# Reading a minibinder interface on a putative anti-sigma factor

The target, a putative anti-sigma regulatory factor and serine/threonine protein kinase from Desulfonatronovibrionaceae: MSQPDSRGFSWMQMPARRESLHPIQEFVLKEASVRGMPGDVLQKIELVLEEVLLNIINYAYPETDSGEVQTGCREQDSGDFQIRIMDHGAPFDPLKRPDPDTGRPVQHREVGGLGIHLVKNMADRVEYTRQDGRNILDIVFNAVSSPGHKPAHKDASTSN

The starting binder, of 94 residues: MRELFRKVNIVVEVDGKKIRIFRMLRLENPKSENYASILLASVEDLETGEIGYMVYLRYFDPKDGKLRSKLVFVKEESELDKVAEKLLKNIGFF

Folding the sequences together gives this model.
Amino acid sequence: MSQPDSRGFSWMQMPARRESLHPIQEFVLKEASVRGMPGDVLQKIELVLEEVLLNIINYAYPETDSGEVQTGCREQDSGDFQIRIMDHGAPFDPLKRPDPDTGRPVQHREVGGLGIHLVKNMADRVEYTRQDGRNILDIVFNAVSSPGHKPAHKDASTSN
Amino acid sequence: MRELFRKVNIVVEVDGKKIRIFRMLRLENPKSENYASILLASVEDLETGEIGYMVYLRYFDPKDGKLRSKLVFVKEESELDKVAEKLLKNIGFF
């Protein structure tokens, strides 16, 4: 597993509390907008951040109110926009945690998986890593918004 | 329904069915001690082509402080506003 590359990030650190959601969203959306991300990508970023940050706030620090979350943004060499979200909480992969299921018909029940599905379908690539006592979530949005574009996560490793 | 809805193209799978969200509006109350957000959306069932509407609510339950989600599908746009209002009132949004 390769060490996450931290070069070129602009960072914001906030308490892992619900009051931090809007400041973090505004920071990331400003960074994306300055880099020319289209409006449909900005909408996706807003929803993805809501899902991820609410889950971190709810689950990463079960034993304390004083946890923090670091959010970074950069443009990759490809021109793609990368968001990195880190915390020092308990190991928690927001891509694998199901929400409670009440057993009611889908029309009238909690559907905990929608948030995870939104993240996986709106982001072009999402990767969770636990390293050095940190949860690290990388979220990438391609520079070109294409309705038919389905980029697979490519490890592009050709060292065969 | 206000003309603040944004056009999108988001495909998700719920209970084995693929739906396409093609218009949405997100509202939230970030300053409430009982934080809540609601996503109102127009959706298409990709298996049948049927158009419907969705309400997706996130909130911290005041009884235990835990994050909850609720999802409701309705067939009529007039029902979307009624369901959204009912859900928001139940959690004290207004």
């Amino acid at each position: 597993m390769s060490q996450p590359d931290s070069r070129g990030f602009s960072w914001m650190q906030m308490p892992a509390r619900r009051e931090s959601l809007h400041p973090i969203q505004e920071f990331v959306l400003k960074e994306a907008s300055v880099r020319g991300m289209p409006g449909d990508v900005l909408q996706k970023i807003e929803l993805v951040l809501e899902e991820v940050l609410l889950n971190i706030i709810n689950y990463a620090y079960p034993e304390t109110d004083s946890g923090e979350v670091q959010t970074g943004c950069r443009e990759q060499d490809s021109g793609d926009f990368q968001i990195r979200i880190m915390d020092h909480g308990a190991p928690f992969d927001p891509l694998k945690r199901p929400d409670p299921d009440t057993g009611r018909p889908v029309q009238h029940r909690e559907v905990g998986g929608l948030g995870i599905h939104l993240v996986k379908n709106m982001a072009d690539r999402v990767e969770y890593t636990r390293q050095d006592g940190r949860n690290i979530l990388d979220i990438v949005f391609n520079a070109v918004s294409s309705p038919g574009h389905k980029p697979a996560h490519k490890d592009a490793s050709t060292s065969n | 329904m206000r003309e603040l809805f944004r056009k999108v193209n988001i495909v998700v799978e719920v209970d084995g069915k693929k739906i396409r969200i093609f218009r949405m509006l997100r509202l939230e109350n970030p300053k409430s001690e009982n934080y809540a957000s609601i996503l109102l959306a127009s959706v298409e069932d990709l298996e049948t082509g049927e158009i419907g509407y969705m309400v997706y609510l996130r909130y911290f339950d005041p009884k235990d402080g835990k994050l909850r989600s609720k999802l409701v599908f309705v067939k009529e746009e007039s029902e979307l506003d009624k369901v959204a209002e009912k859900l928001l009132k139940n959690i004290g949004f207004f």

The site is mostly helical. It mixes the target's acidic Glu46, Glu50 and Glu51 with nonpolar side chains such as Leu47, Leu54, Leu114 and Leu118, and the binder meets it mainly with β-strands. All structures, and all verdicts on binding, come from computation rather than measurement. Every mutation is in the binder, and each mutant is made from and compared with the incumbent, the best design so far.

## The sheet and the target's Glu50

Is the predicted effect of Asn34→Gly + Leu71→Ile on affinity positive, negative or null? Null. Loop position 34 only grazes the target's Arg18, with or without a side chain. Isoleucine, an isomer of leucine, keeps position 71's nonpolar contact with target Leu114. The starting design remains the incumbent.

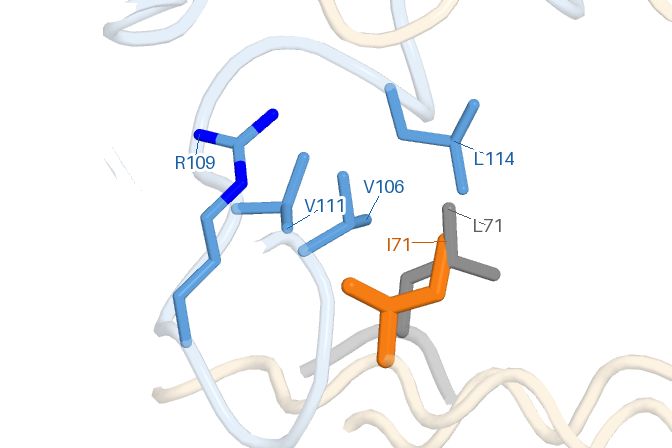
Leu71→Ile near target Val111 and Leu114, with the old side chain gray, the new one orange and target residues blue. Only one of the repeated predictions is pictured each time, with dashes for its possible hydrogen bonds; the text counts only contacts that most of the models share.

How does Phe73→Leu change predicted affinity? It probably leaves it unchanged. Phe73, on the sixth strand, has no lasting contact, whereas leucine reaches target Val106. The binder's Tyr35 also gains a hydrogen bond to target Glu50 but loses its contact with Arg18. The mutation is not kept.

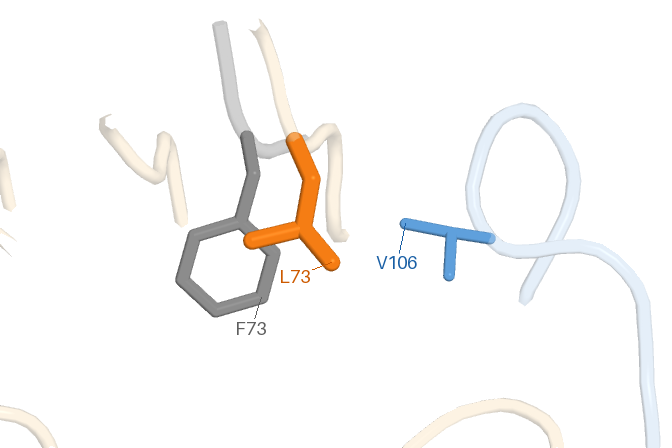
Phe73→Leu beside target Val106.

Would the Arg26→Asn mutant be expected to bind less well than the incumbent? No, comparable binding is predicted. On the third strand, salt bridges to target Glu46 and Glu50 give way to a hydrogen bond with Glu50, and the binder's Glu28 leaves target His22. Those salt bridges seem dispensable, perhaps because water competes for the charges. Arg26 stays.

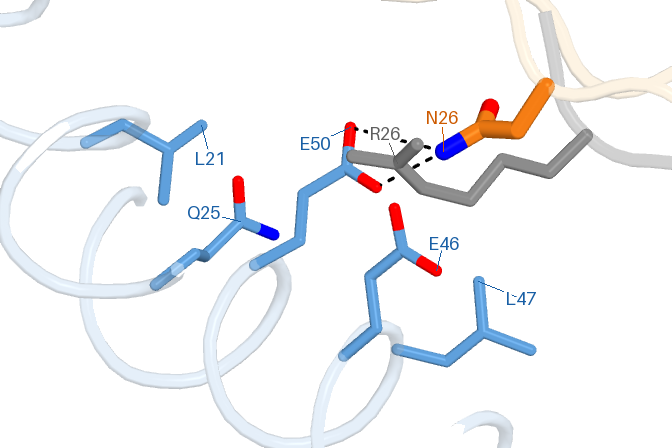
Arg26→Asn with target Glu46, Leu47 and Glu50.

## Around the target's Leu54

Is the predicted effect of Tyr35→Arg + Leu71→Ala positive, negative or null? Strongly negative, and no reliable pose emerges. In the incumbent, Tyr35 on the fourth strand lies against target Arg18, Leu21 and Leu54. Arginine would bring like charge near Arg18, while alanine would offer target Leu114 little surface. Either could be responsible, and both are dropped.

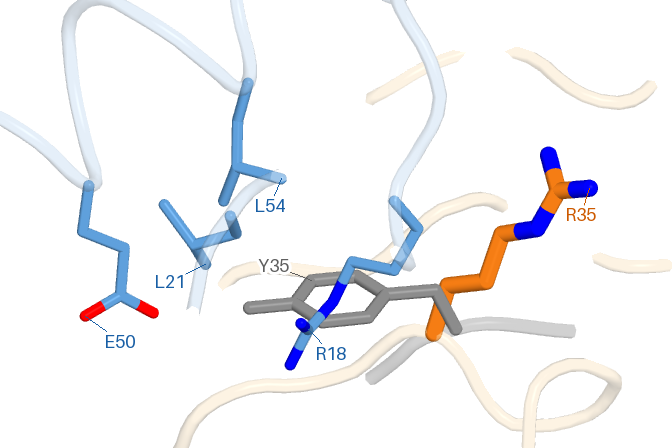
Tyr35→Arg with target Arg18, Leu21, Glu50 and Leu54.

How does Lys7→Met + Leu67→Met change predicted affinity? It probably lowers it. Lys7 merely brushes target Gln43, but Leu67 rests on target Leu54 and Asn58 and hydrogen-bonds to Asn58 through its backbone. Flexible methionine may fit there less well, though with two mutations and no dependable pose that is conjecture. Neither is kept.

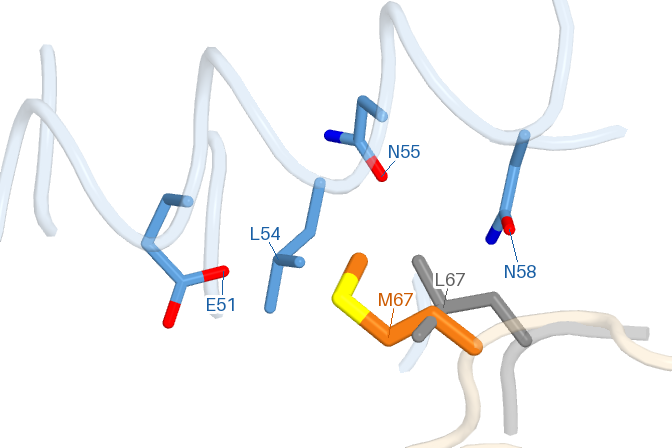
Leu67→Met with target Leu54, Asn55 and Asn58.

Would the Asn34→Gly + Ser69→Arg mutant be expected to bind less well than the incumbent? No, it is predicted to bind better. Ser69, on the sixth strand, scarcely reaches target Val111. The long, cationic arginine forms a salt bridge with target Glu51 and a hydrogen bond with Asn55, while position 34 remains marginal. Elsewhere, binder Tyr35 gains a hydrogen bond to target Glu50, and binder Arg6 loses its salt bridge to Glu46. Arg69's bonds offer a plausible explanation, but neither mutation is tested alone. This mutant becomes the incumbent.

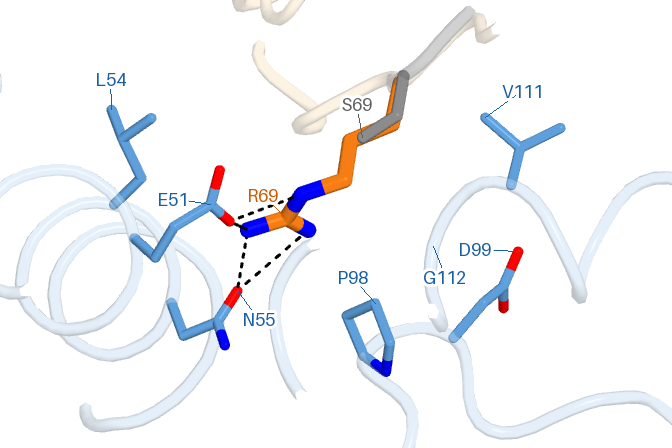
Ser69→Arg with target Glu51, Asn55 and Val111.

## The target's Leu47 and the helix from Leu114 to Met122

Is the predicted effect of Met24→Ile positive, negative or null? Positive. This third-strand position exchanges target Leu47 for Met122 as the pose shifts. The binder's Asn9 gains a backbone hydrogen bond to target Asn121, Leu27 meets target Glu46, and Asn29 meets target His22. Some contacts go, including binder Arg26's salt bridge to Glu46. Isoleucine suits β-strands and may help by reseating the sheet. This mutant is the new incumbent.

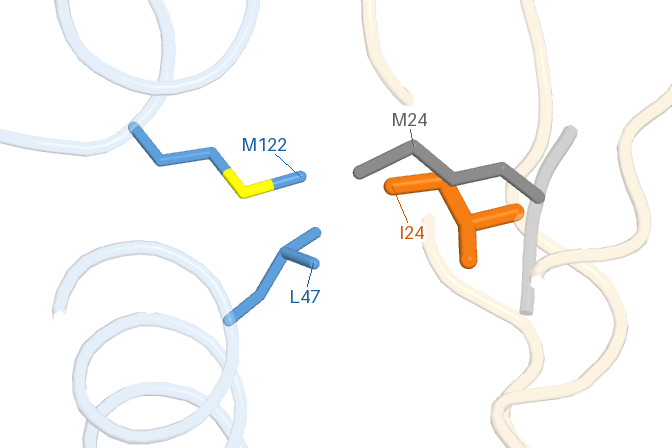
Met24→Ile with target Leu47 and Met122, the old binder laid onto the new pose.

How does Asp15→Gln + Tyr35→Phe change predicted affinity? It probably leaves it unchanged. Loop residue 15 escapes the like charge of target Glu110 but gives up a backbone hydrogen bond to it, touching Val111 instead. Phe35 loses target Glu50 and His22 yet still covers Arg18, Leu21 and Leu54. The ring may matter more than the hydroxyl, unless the mutations offset each other. The incumbent stands.

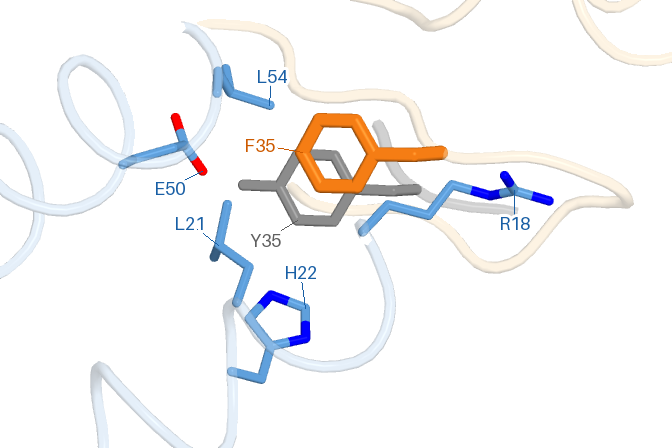
Tyr35→Phe with target Arg18, Leu21, His22, Glu50 and Leu54.

Would the Ile10→Ala + Leu39→Ile mutant be expected to bind less well than the incumbent? Yes, much weaker binding is predicted. Ile10, on the second strand, fits against target His117, Leu118 and Asn121, whereas alanine hardly reaches His117. On the fourth strand, Ile39 largely loses leucine's contact with target Leu47. The pose moves, and binder Arg69 loses both its bonds. Poorer nonpolar packing is a likely cause, though the blame cannot be divided. Both mutations are discarded.

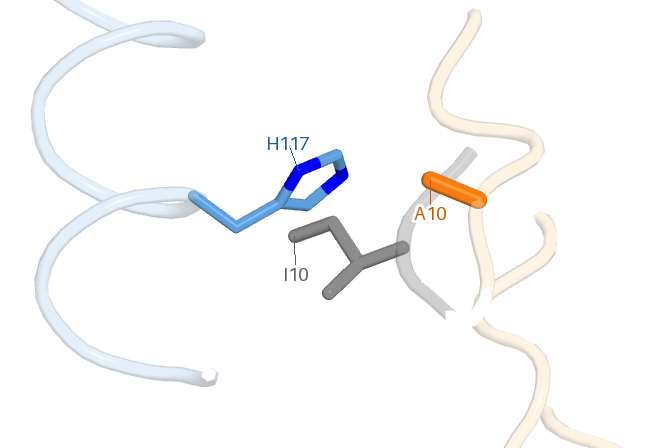
Ile10→Ala with target His117, the old binder laid onto the new pose.

## The rim of the interface

Is the predicted effect of Arg6→Lys + Lys66→Glu positive, negative or null? Negative. First-strand position 6 moves from target Lys44 to Gln43, while position 66 barely meets target Asn58 either way. The pose shifts, undoing the contacts that binder Asn9, Leu27 and Asn29 gained with Met24→Ile. Binder Arg26 regains salt bridges to target Glu46 and Glu50, which apparently do not compensate. Neither mutation is kept.

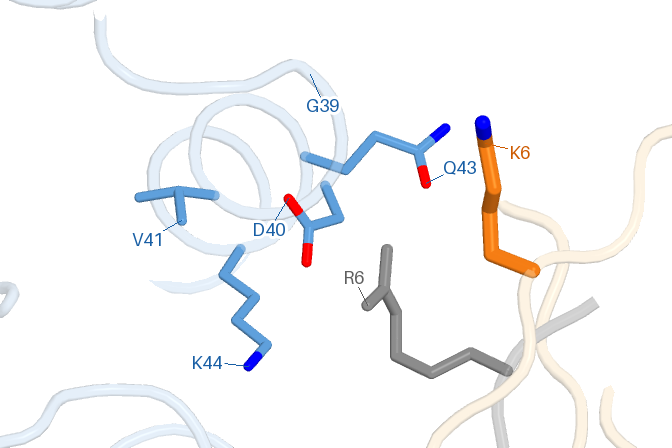
Arg6→Lys with target Asp40, Gln43 and Lys44.

How does Lys70→Glu change predicted affinity? It probably lowers it. Lys70, on the sixth strand, only skims target Val111, and glutamate forms a salt bridge with target Arg104. However, the pose shifts and the same Asn9, Leu27 and Asn29 contacts disappear from the binder. An attractive new pair can evidently accompany a poorer overall fit. Lys70 stays.

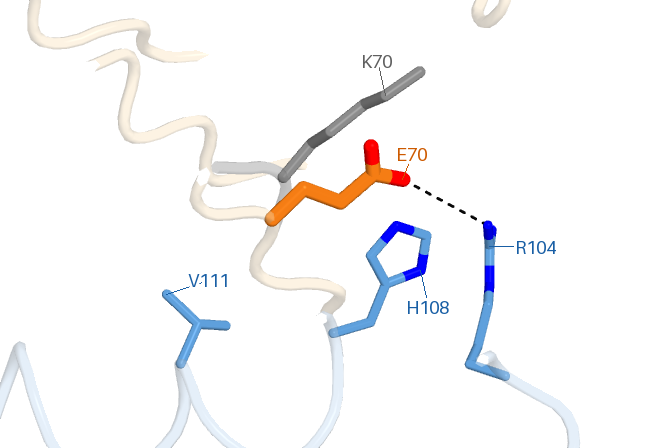
Lys70→Glu with target Arg104, His108 and Val111.

Would the Asn29→Ser mutant be expected to bind less well than the incumbent? No, comparable binding is predicted. This loop asparagine touches target His22 and hydrogen-bonds to Glu50, and the shorter serine hardly reaches either. Binder Leu27 meanwhile picks up target Leu47. Asn29's own contacts appear replaceable, but the incumbent stands.

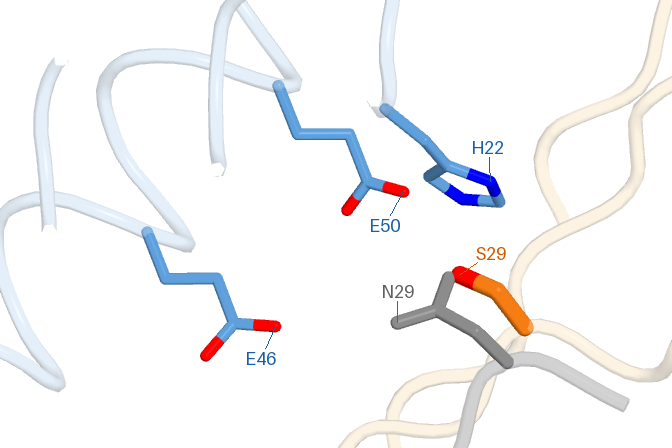
Asn29→Ser with target His22, Glu46 and Glu50.

Is the predicted effect of Phe5→Arg + Leu71→Ile positive, negative or null? Positive. Position 5, on the first strand, makes no persistent contact before or after, and position 71 keeps target Val111 and Leu114. New contacts appear elsewhere, binder Leu4 with target Leu47 and binder Tyr56 with target Glu51. The mutated residues' own contacts do not explain the gain, and neither can be credited alone. Both enter the incumbent.

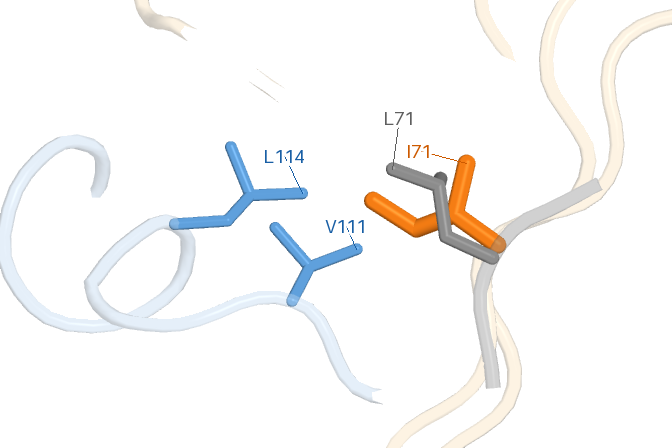
Leu71→Ile with target Val111 and Leu114, the old binder laid onto the new pose.

How does Leu4→Asn + Lys31→Glu change predicted affinity? It probably lowers it. Leu4, near the binder's N-terminus, lies against target Gln43 and Leu47, while polar asparagine only grazes Gln43. Binder Arg6 also loses its hydrogen bond to the backbone of target Asp40. Loop position 31 stays clear of the target, so suspicion falls on position 4, though this pair cannot settle it. Both are dropped.

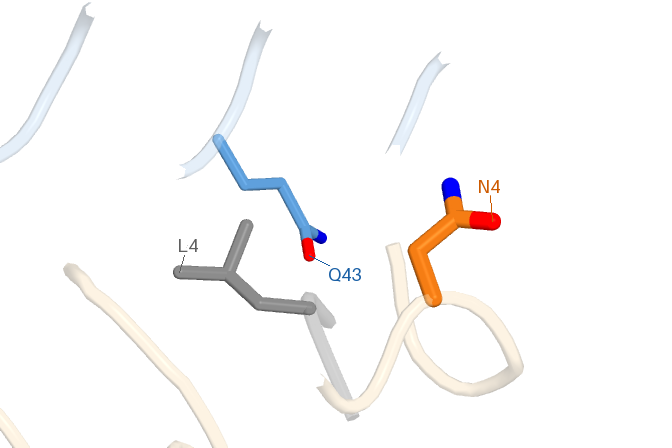
Leu4→Asn with target Gln43, the old binder laid onto the new pose.

## The central strand and the outer positions

Would the Tyr56→His mutant be expected to bind less well than the incumbent? Yes, far weaker binding is predicted. From the fifth strand, Tyr56 hydrogen-bonds to target Glu51 and nestles against Glu51, Leu114 and Leu118. The smaller, more polar histidine keeps only Leu114. The pose shifts, costing binder Leu4, Tyr35 and Phe60 contacts too. Tyrosine seems to suit this spot by serving an acid and a nonpolar patch at once, and it stays.

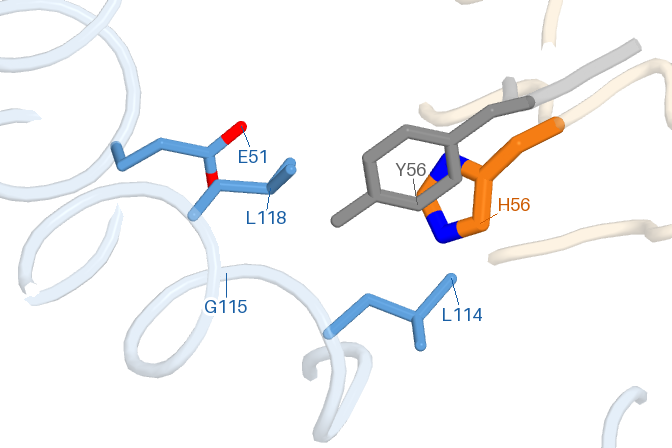
Tyr56→His with target Glu51, Leu114 and Leu118.

Is the predicted effect of Lys31→Glu alone positive, negative or null? Null. Neither side chain engages the target, and the incumbent stands. This points to Leu4→Asn as the source of the predicted loss when the two are combined.

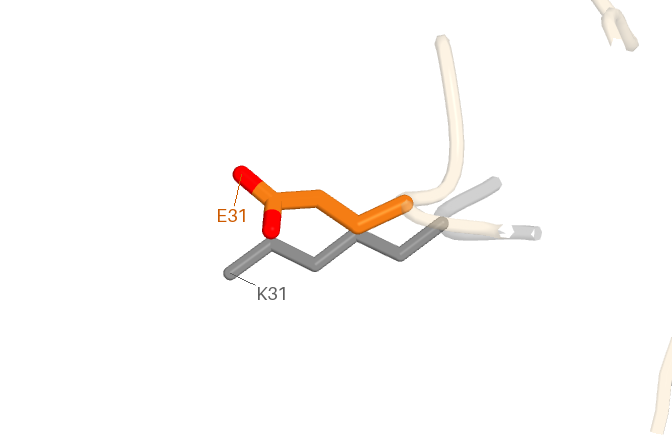
Lys31→Glu, with no target residue close enough to be drawn.

How does Leu4→Asn + Lys70→Glu change predicted affinity? It probably lowers it. Asn4 loses leucine's hold on target Gln43 and Leu47. Glu70 only brushes target Val111, with no salt bridge to Arg104 this time. Binder Arg2 loses its salt bridge to target Glu46, and binder Arg6 its hydrogen bonds to Asp40 and Gln43. Earlier mutants implicate both mutations, and neither is kept.

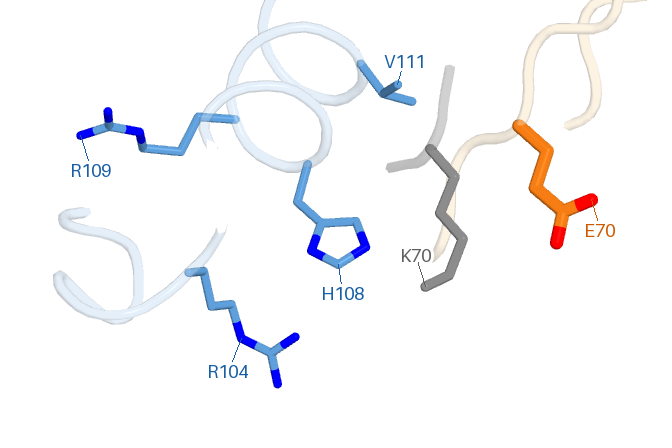
Lys70→Glu with target Arg104, Arg109 and Val111.

## The interface as a whole

The best design carries Phe5→Arg + Met24→Ile + Asn34→Gly + Ser69→Arg + Leu71→Ile. It is predicted to bind far better than the start, with a confidently modelled interface.

Its sequence: MRELRRKVNIVVEVDGKKIRIFRILRLENPKSEGYASILLASVEDLETGEIGYMVYLRYFDPKDGKLRRKIVFVKEESELDKVAEKLLKNIGFF

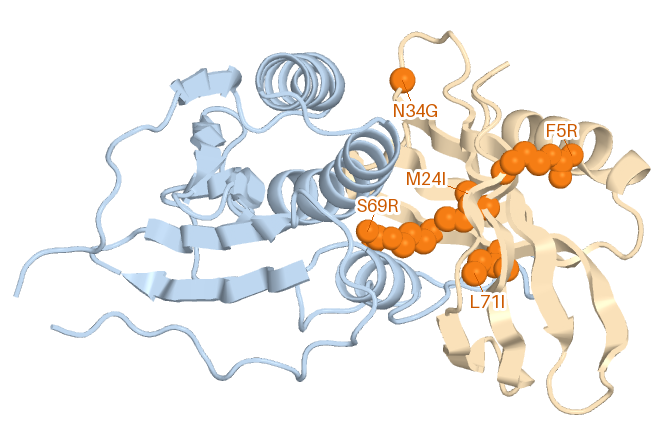
The final complex, target pale blue and binder pale orange, with side chains that differ from the start as orange spheres.

The predictions favor a binder that answers the target's Glu51 while covering the nonpolar surface around it. Binder Tyr56 has the clearest support, bonding to Glu51 and lying against target Leu114 and Leu118. Arg58 and Arg69 add salt bridges to that same acid.

Around this center, they favor an aromatic ring at binder position 35 and leucine at 67 over target Leu54, isoleucine at 10 against Leu118, and leucine or isoleucine at 71 against Leu114. Leucines at 4 and 39 suit the target's Leu47. Most of these preferences rest on paired mutations, whereas isoleucine at 24 improves predicted binding by itself. Binder positions 26, 29, 31 and 73 tolerate the substitutions tried.

The predictions argue against shrinking the main packing residues or making them polar, and against glutamate at 70. They also caution against valuing an extra salt bridge at the rim above the fit of the whole sheet.